The target is a retrovirus-related Pol polyprotein from transposon TNT 1-94-like beta-barrel domain-containing protein of the whipworm Trichuris suis, possibly represented here by a single domain.

Target sequence: MTNEKGDTTFALFSFRERISANSRKYWCVDSGASSSMSSDRSFFATLSPVKHNVYLADGRHAKVTGIGNGRLTCALSDGKVQHLEVRVVLYVPSLNESLLSVKMLDKAGYEIEIRKGVCTISKRFFTGGSNLLACAKDNGELYELDLVVHRMRSC

The starting design is an 88-residue minibinder: SLVRQFFASAFRYIDRVEARHRLMRAHPERADEVLTEMIDLTRDHMAYSDDFVARHPNVNVDSEEVAQAMQDFLGVLERHRAEVRARQ

The two are predicted to dock like this:
């Protein structure tokens, strides 16, 4: 017996879960995704169980186990903090990272601009102004959202 | 992507530790040896993680939480090995 109470067994399970939960907190803007999807249970303010499959852009399929809404707390390049409401998000626990669908953002009335490796998401007001809500930077594959939860401490 | 690369490396390390843990459960008489290997793997990955963070300061992988998780796990491994050694 390695340890009387399985302390190492539990610690290893907990350790894997801590790393997995951390990896799930990353969001990328994805023009090929028809739906927003998240593997991060903590994102969801509301979550209703569902059961079906979704096909990913790479041709694989994944199990959807829920659908719901949440809010992302975004860090802007000027140091401001903004909130991005994300609705009708599929809960897909097997994803390595969460995906923010360009199609769903467009349908919800957000403006998306890509310029020189930076993706911005803004909301247009009926008065003609717009409010910058999120920035995402090219990470070599997709545009990764700059979230407050991922901010490094100032140097 | 660098974020994906970082976590892929982390899960490869975890997979190796899990394989060693299964070996220790099957062969309790080898506990000191196997725990030492798991500790070495953990310390090697901590060094990799520190180097990655130093080389990629603009890539956010929540390095403080990852480091804390690894330190907590290392502490459990070291305590377990000390307990094994105390019973010999």
């Amino acid at each position: 017996m390695t340890n009387e109470k399985g302390d190492t067994t539990f610690a290893l399970f907990s350790f894997r879960e801590r790393i997995s939960a951390n990896s799930r907190k990353y969001w990328c803007v994805d023009s090929g995704a028809s739906s927003s999807m998240s593997s991060d249970r903590s994102f969801f303010a509301t979550l209703s169980p569902v059961k079906h499959n979704v096909y990913l852009a790479d041709g694989r399929h994944a199990k959807v186990t829920g659908i719901g809404n949440g809010r992302l707390t975004c860090a802007l390049s000027d140091g401001k903090v903004q909130h991005l409401e994300v609705r009708v998000v599929l809960y897909v626990p097997s994803l390595n990272e969460s995906l923010l669908s360009v199609k769903m953002l467009d349908k919800a009335g957000y403006e998306i601009e890509i310029r020189k490796g930076v993706c911005t998401i803004s909301k247009r007001f009926f008065t003609g102004g717009s409010n910058l809500l999120a920035c995402a930077k090219d990470n070599g594959e997709l545009y990764e959202l700059d979230l407050v939860v991922h901010r490094m401490r100032s140097c | 992507s660098l974020v994906r690369q970082f976590f892929a490396s982390a899960f490869r390390y975890i997979d190796r530790v899990e394989a060693r843990h299964r070996l220790m459960r099957a062969h309790p008489e080898r506990a000191d040896e196997v725990l030492t290997e798991m500790i070495d793997l953990t310390r090697d990955h901590m060094a990799y993680s520190d180097d990655f963070v130093a080389r990629h300061p603009n890539v956010n992988v929540d390095s403080e939480e990852v480091a804390q998780a690894m330190q907590d796990f290392l502490g459990v491994l070291e305590r377990h090995r000390a307990e094994v050694r105390a019973r010999q």

The site runs along the target's helical residues from Thr8 to Ser23 and continues over strand residue Tyr26 to the regions around Glu97 and Glu141. The binder covers it with its first and third helices, its N-terminus and the loop preceding helix 3. All structures are computed, and calculation, not experiment, decides whether a substitution helps, harms or preserves binding.

## Mutant 1: V17L and E65Q

With V17L and E65Q, predicted binding is unchanged. The longer Leu17 in helix 1 reaches the target's Phe15 as well as Leu12. In helix 3, uncharged Gln65 gives up a salt bridge to the target's Arg18 and hydrogen-bonds to Asn22 instead. Neither substitution is kept.

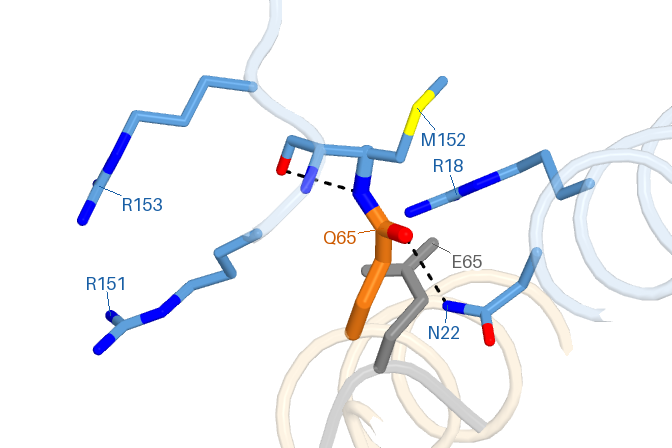
E65Q near the target's Arg18, Asn22 and Arg153, with the old side chain gray, the new one orange and target residues blue. Dashes in these pictures mark polar contacts in a single prediction; the text follows the consensus of the predictions, so the two can differ.

## Mutant 2: S1G and H21Y

S1G with H21Y ranks about level with the starting design, which stays in place. Gly1 loses packing against the target's Asn139 but retains the backbone hydrogen bond to Glu141. In helix 1, Tyr21 preserves the histidine's contacts and adds hydrogen bonds to the target backbone at Lys5 and Thr9, while the binder's Val17 loses touch with the target's Leu12.

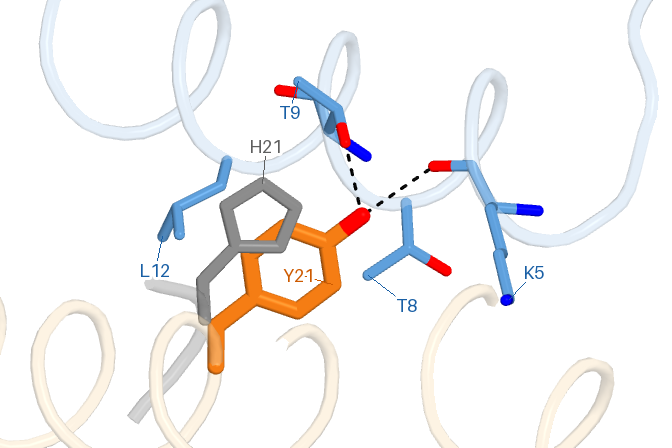
H21Y beside the target's Lys5, Thr8, Thr9 and Leu12.

## Mutant 3: V59T

The loop substitution V59T is predicted to bind better and is carried forward. Val59 has no steady contact with the target, whereas Thr59 grazes its Glu144. Threonine has a similar shape but offers a hydroxyl, plausibly a better neighbour for a carboxylate. The binder's Ser1 and Val3 also engage the target's Glu97, so part of the benefit may be indirect.

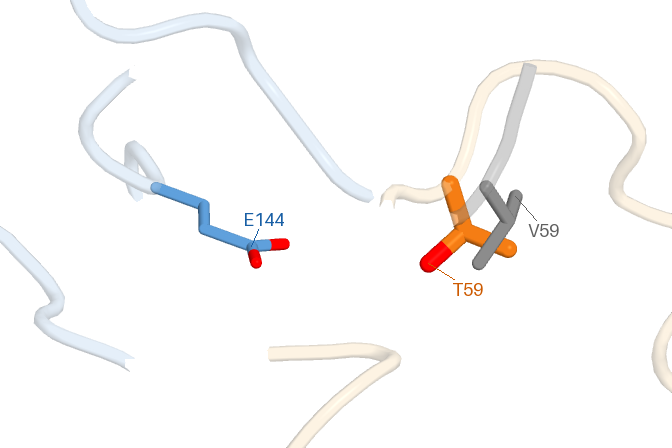
V59T next to the target's Glu144.

## Mutant 4: H21N, H45Q and A69L

Combining H21N, H45Q and A69L neither improves nor reduces predicted binding, and the set is dropped. Asn21 still hydrogen-bonds to the target's Thr9, and position 45 in helix 2 stays out of contact. Leu69 in helix 3 adds the target's Ile19 to the alanine's partners, Phe15 and Arg18, but the binder's Glu65 and Asp72 both lose their salt bridges to Arg18.

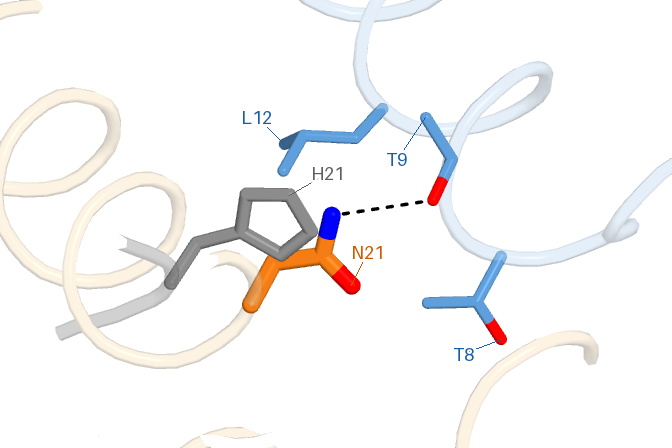
H21N with the target's Thr8, Thr9 and Leu12.

## Mutant 5: F7N, Y13L and E65D

The mutant carrying F7N, Y13L and E65D underperforms in silico and is discarded. Phe7 in helix 1 lies against the target's Ile19, Asn22, Ser23 and Tyr26, of which the small, polar Asn7 retains only Ser23. Leu13 still meets the target's Phe15, and Asp65 pairs with its Arg153 instead of Arg18. Losing the broad aromatic contact is the likeliest cause, although F7N is not tested alone.

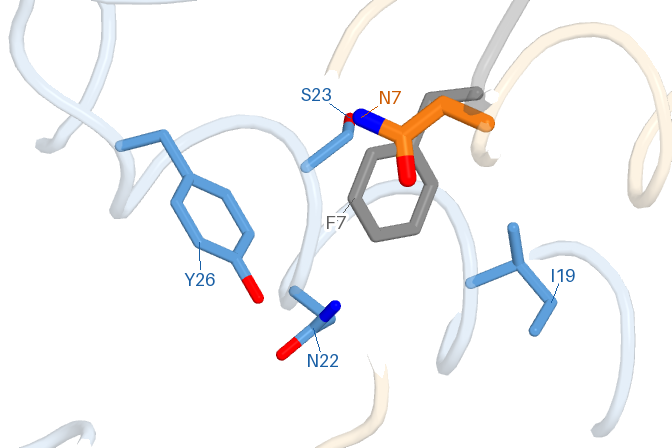
F7N among the target's Ile19, Asn22, Ser23 and Tyr26.

## Mutant 6: E65Y

E65Y alone ranks much like the best design so far and is not adopted. The salt bridge to the target's Arg18 gives way to ring packing against Arg18 and Asn22, with a hydrogen bond to the Arg18 backbone. A negative charge therefore seems replaceable here.

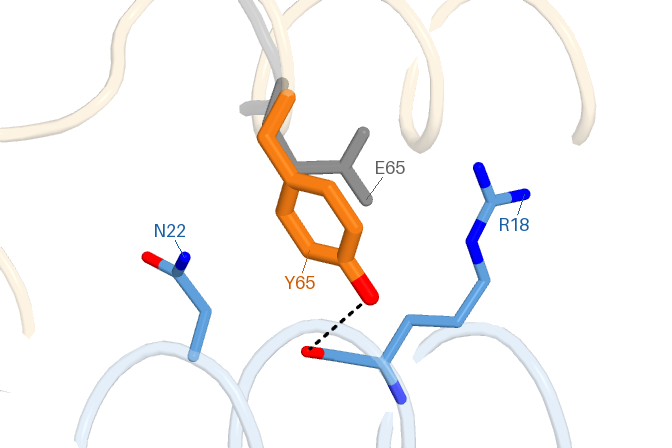
E65Y alongside the target's Arg18 and Asn22.

## Mutant 7: L2T and D72Y

L2T and D72Y leave predicted binding where it was, and neither is retained. At the start of helix 1, Thr2 keeps the leucine's contact with the target's Asn139 and adds a hydrogen bond to its backbone. Tyr72 in helix 3 forfeits the salt bridge to the target's Arg18 and only brushes that residue and Ala11. The gain and loss may offset each other, or both may be minor.

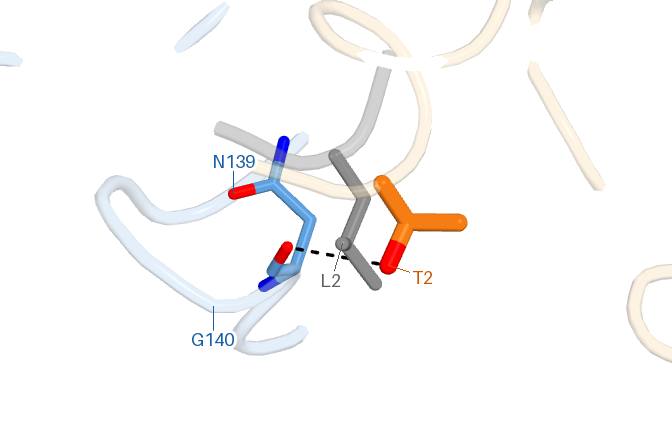
L2T near the target's Asn139 and Gly140.

## Mutant 8: D15Y and E64K

By the model, D15Y with E64K is about as likely to bind as the best design so far, which stands. In helix 1, Tyr15 loses the aspartate's salt bridge to the target's Arg16. In helix 3, the charge reversal to Lys64 ends a salt bridge to the target's Arg153. Neither ion pair appears essential, perhaps because exposed charges are already well solvated.

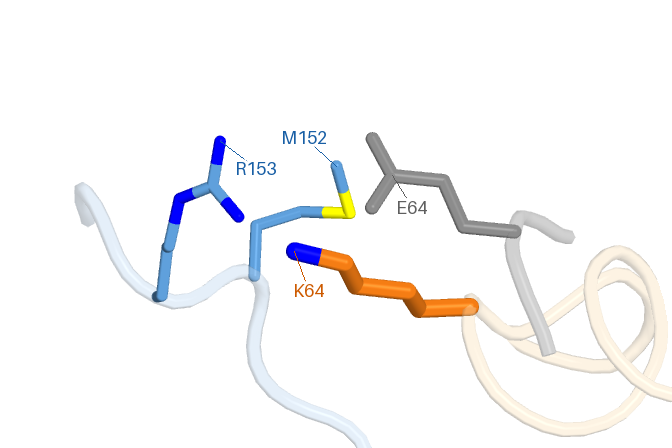
E64K beside the target's Met152 and Arg153.

## Mutant 9: R4S and A10V

R4S and A10V, both in helix 1, improve predicted binding and join V59T. Ser4 surrenders the arginine's salt bridge and lightly touches the target's Asn96 and Glu97. Val10 packs against the target's Ile19, which alanine scarcely reaches, and the binder's Leu2 and Gln5 gain contacts with the target's Glu141. Fuller hydrophobic packing and more room near the N-terminus are both plausible explanations, and the pair cannot separate them.

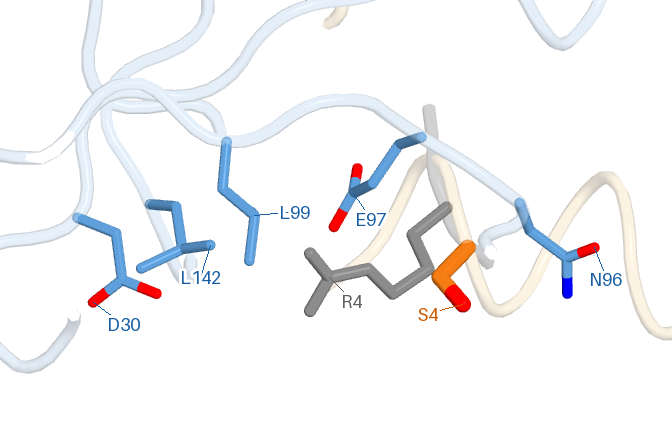
R4S with the target's Asn96, Glu97 and Leu142 nearby.

## Mutant 10: E65L

Predicted binding holds steady with E65L, which is not kept. In this background Glu65 hydrogen-bonds to the target's Asn22 and forms a salt bridge with Lys25, while leucine simply rests against Asn22. That a purely hydrophobic side chain serves as well suggests these polar contacts contribute little overall.

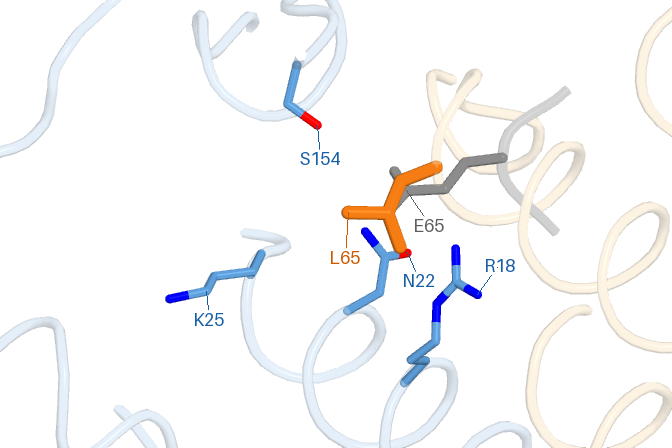
E65L near the target's Arg18, Asn22 and Lys25.

## Mutant 11: D72W and F73Y

D72W together with F73Y ranks worse and is set aside. Trp72 exchanges the salt bridge to the target's Arg18 for packing on Ala11 and Phe15, and Tyr73 keeps the phenylalanine's partners, Ala11, Leu12 and Phe15. Further along helix 3, His80 loses its hydrogen bond to the target's Thr8. Since the mutant containing D72Y tolerates loss of the same salt bridge, tryptophan's bulk or a hydroxyl on this hydrophobic patch is the more likely problem.

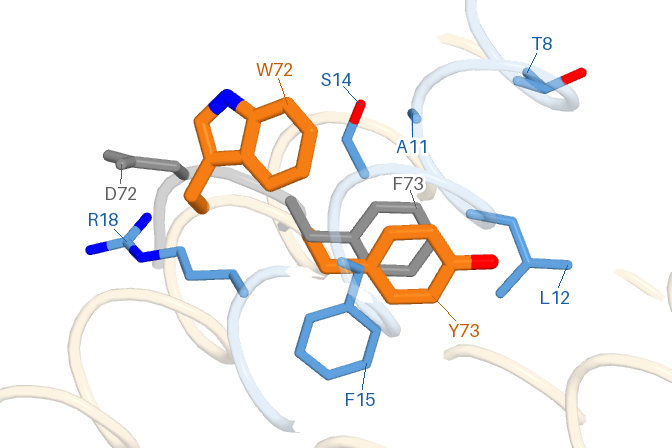
F73Y and D72W facing the target's Ala11, Leu12, Phe15 and Arg18.

## Mutant 12: R79D

R79D makes no appreciable difference to predicted binding and is not carried forward. Neither arginine nor aspartate at this helix 3 position contacts the target steadily. The nearby His80 and Glu83 move away from the target's Glu4, removing some packing along with a close approach of like charges.

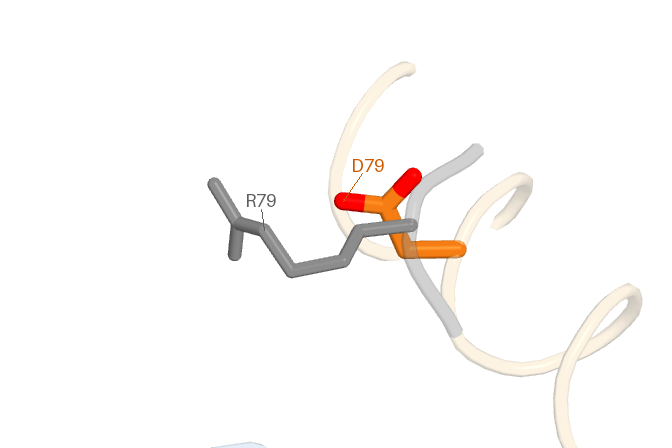
R79D, with no target residue close enough to be drawn.

## Mutant 13: S1A, N58L and D62S

With S1A, N58L and D62S, the binder is less likely to bind, by the model, and the set is dropped. Ala1 loses the serine's hydrogen bonds to the target's Glu97 and Glu141 and its packing on Leu142. In the loop, Leu58 makes only glancing contact, as asparagine does, and the backbone hydrogen bond from position 62 shifts from the target's Tyr26 to Asn22. Binder residues 2, 3 and 5 also lose contacts, suggesting a displaced N-terminus, though no single substitution can be blamed.

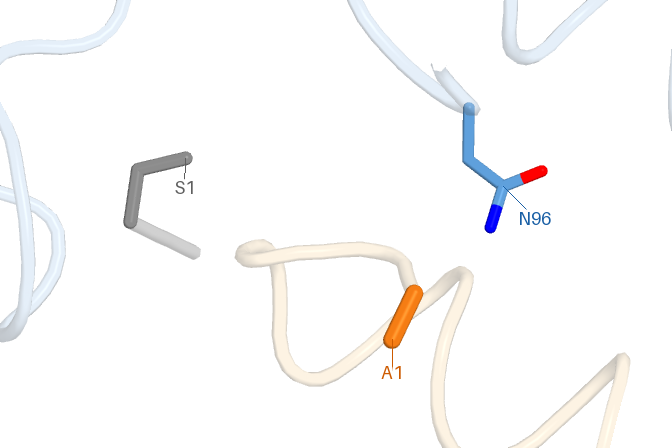
S1A near the target's Asn96, with the old binder laid onto the new pose.

## Mutant 14: I14L and H21F

I14L with H21F performs on a par with the best design so far in silico, and neither is adopted. Leu14 in helix 1 meets the same target residues as isoleucine: Phe15, Arg16 and Ile19. Phe21 cannot hydrogen-bond to the target's Thr9 but extends its packing to Thr8, which may compensate.

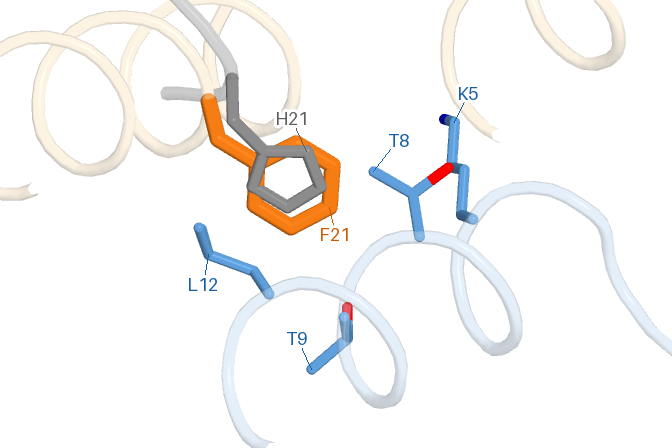
H21F against the target's Thr8, Thr9 and Leu12.

## Mutant 15: H21N, F52W and E83K

H21N, F52W and E83K together outperform the best design so far in silico, and all are carried forward. Asn21 keeps the hydrogen bond to the target's Thr9, which the binder's Arg25 now also engages. Position 52 in helix 2 has no steady target contact before or after, so contacts cannot explain any effect it has. Lys83 removes a negative charge from beside the target's Glu4. Relief of repulsion may help, but mutant 12 also separates those charges without benefit, and H21N appears in the neutral mutant 4, so the credit remains shared.

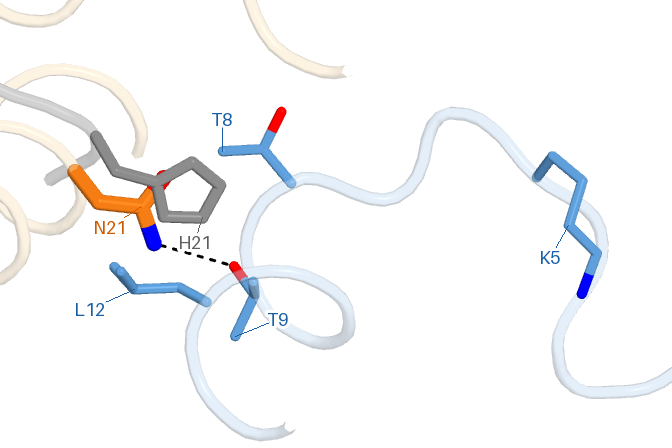
H21N near the target's Lys5, Thr8, Thr9 and Leu12.

## Mutant 16: I14L and A69L

Predicted binding is reduced by I14L with A69L, and both are discarded. Leu14 again preserves the isoleucine's contacts. Leu69 again reaches the target's Ile19, while the binder's Asp72 loses its salt bridge to the target's Arg18. Extra bulk at 69 may disturb the seating of helix 3, but each substitution is tolerated in an earlier mutant, so any penalty seems to depend on context.

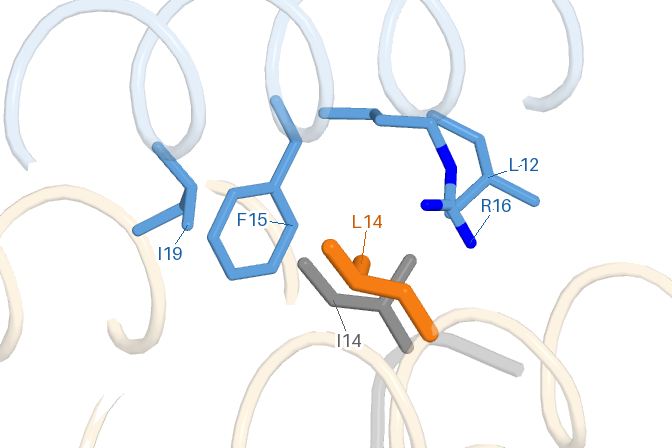
I14L among the target's Leu12, Phe15, Arg16 and Ile19.

## Mutant 17: R25M, A69L and K83E

The combination of R25M, A69L and K83E is predicted to bind worse and is not kept. Met25 in helix 1 loses the arginine's hydrogen bond to the target's Thr9, and the restored Glu83 touches the target's Met1. Leu69 once more gains the target's Ile19 as the binder's Glu65 and Asp72 release Arg18. Mutant 4 absorbs that same exchange, so the substitutions at 25 and 83 may well contribute.

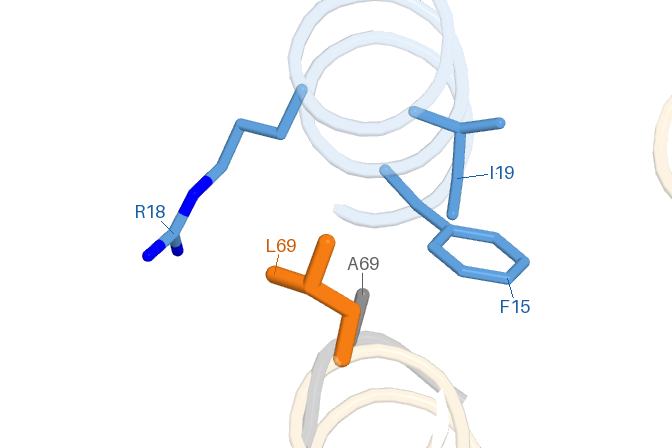
A69L beside the target's Phe15, Arg18 and Ile19.

## The resulting design

The best design overall is mutant 15, which carries R4S, A10V, H21N, F52W, V59T and E83K. It ranks far better than the starting design, and its interface is predicted with confidence.

Final sequence: SLVSQFFASVFRYIDRVEARNRLMRAHPERADEVLTEMIDLTRDHMAYSDDWVARHPNTNVDSEEVAQAMQDFLGVLERHRAKVRARQ

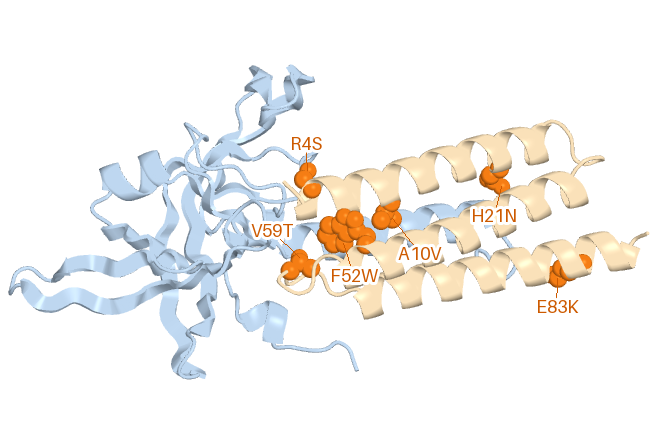
The final complex, with the target pale blue, the binder pale orange and side chains that differ from the start shown as orange spheres.

The predictions favor hydrophobic coverage of the target's Ala11, Leu12, Phe15 and Ile19. Binder residues Phe7, Phe11 and Phe73 supply broad rings, while Val10, Ile14 and Val17 supply compact aliphatic side chains and Ala69 stays small. Polar groups line the edges: Ser1 hydrogen-bonds to the target's Glu97, Asn21 and Arg25 to Thr9, and His80 to Thr8. In the binder's loop, Thr59 hydrogen-bonds to the target's Glu144, Asn60 engages Glu144 to Asp146, and the backbone of Asp62 holds Tyr26.

Acidic binder residues complement the target's Arg16 and Arg18, but the salt bridges from positions 15, 65 and 72 each appear dispensable, and positions 21 and 65 accept varied chemistry. With the caution that each is seen only in combination, the predictions argue against a small polar residue at 7, enlarging 72 and 73 together, leucine at 69, an acid at 83, and changes that loosen the N-terminus or the contact between Arg25 and the target's Thr9.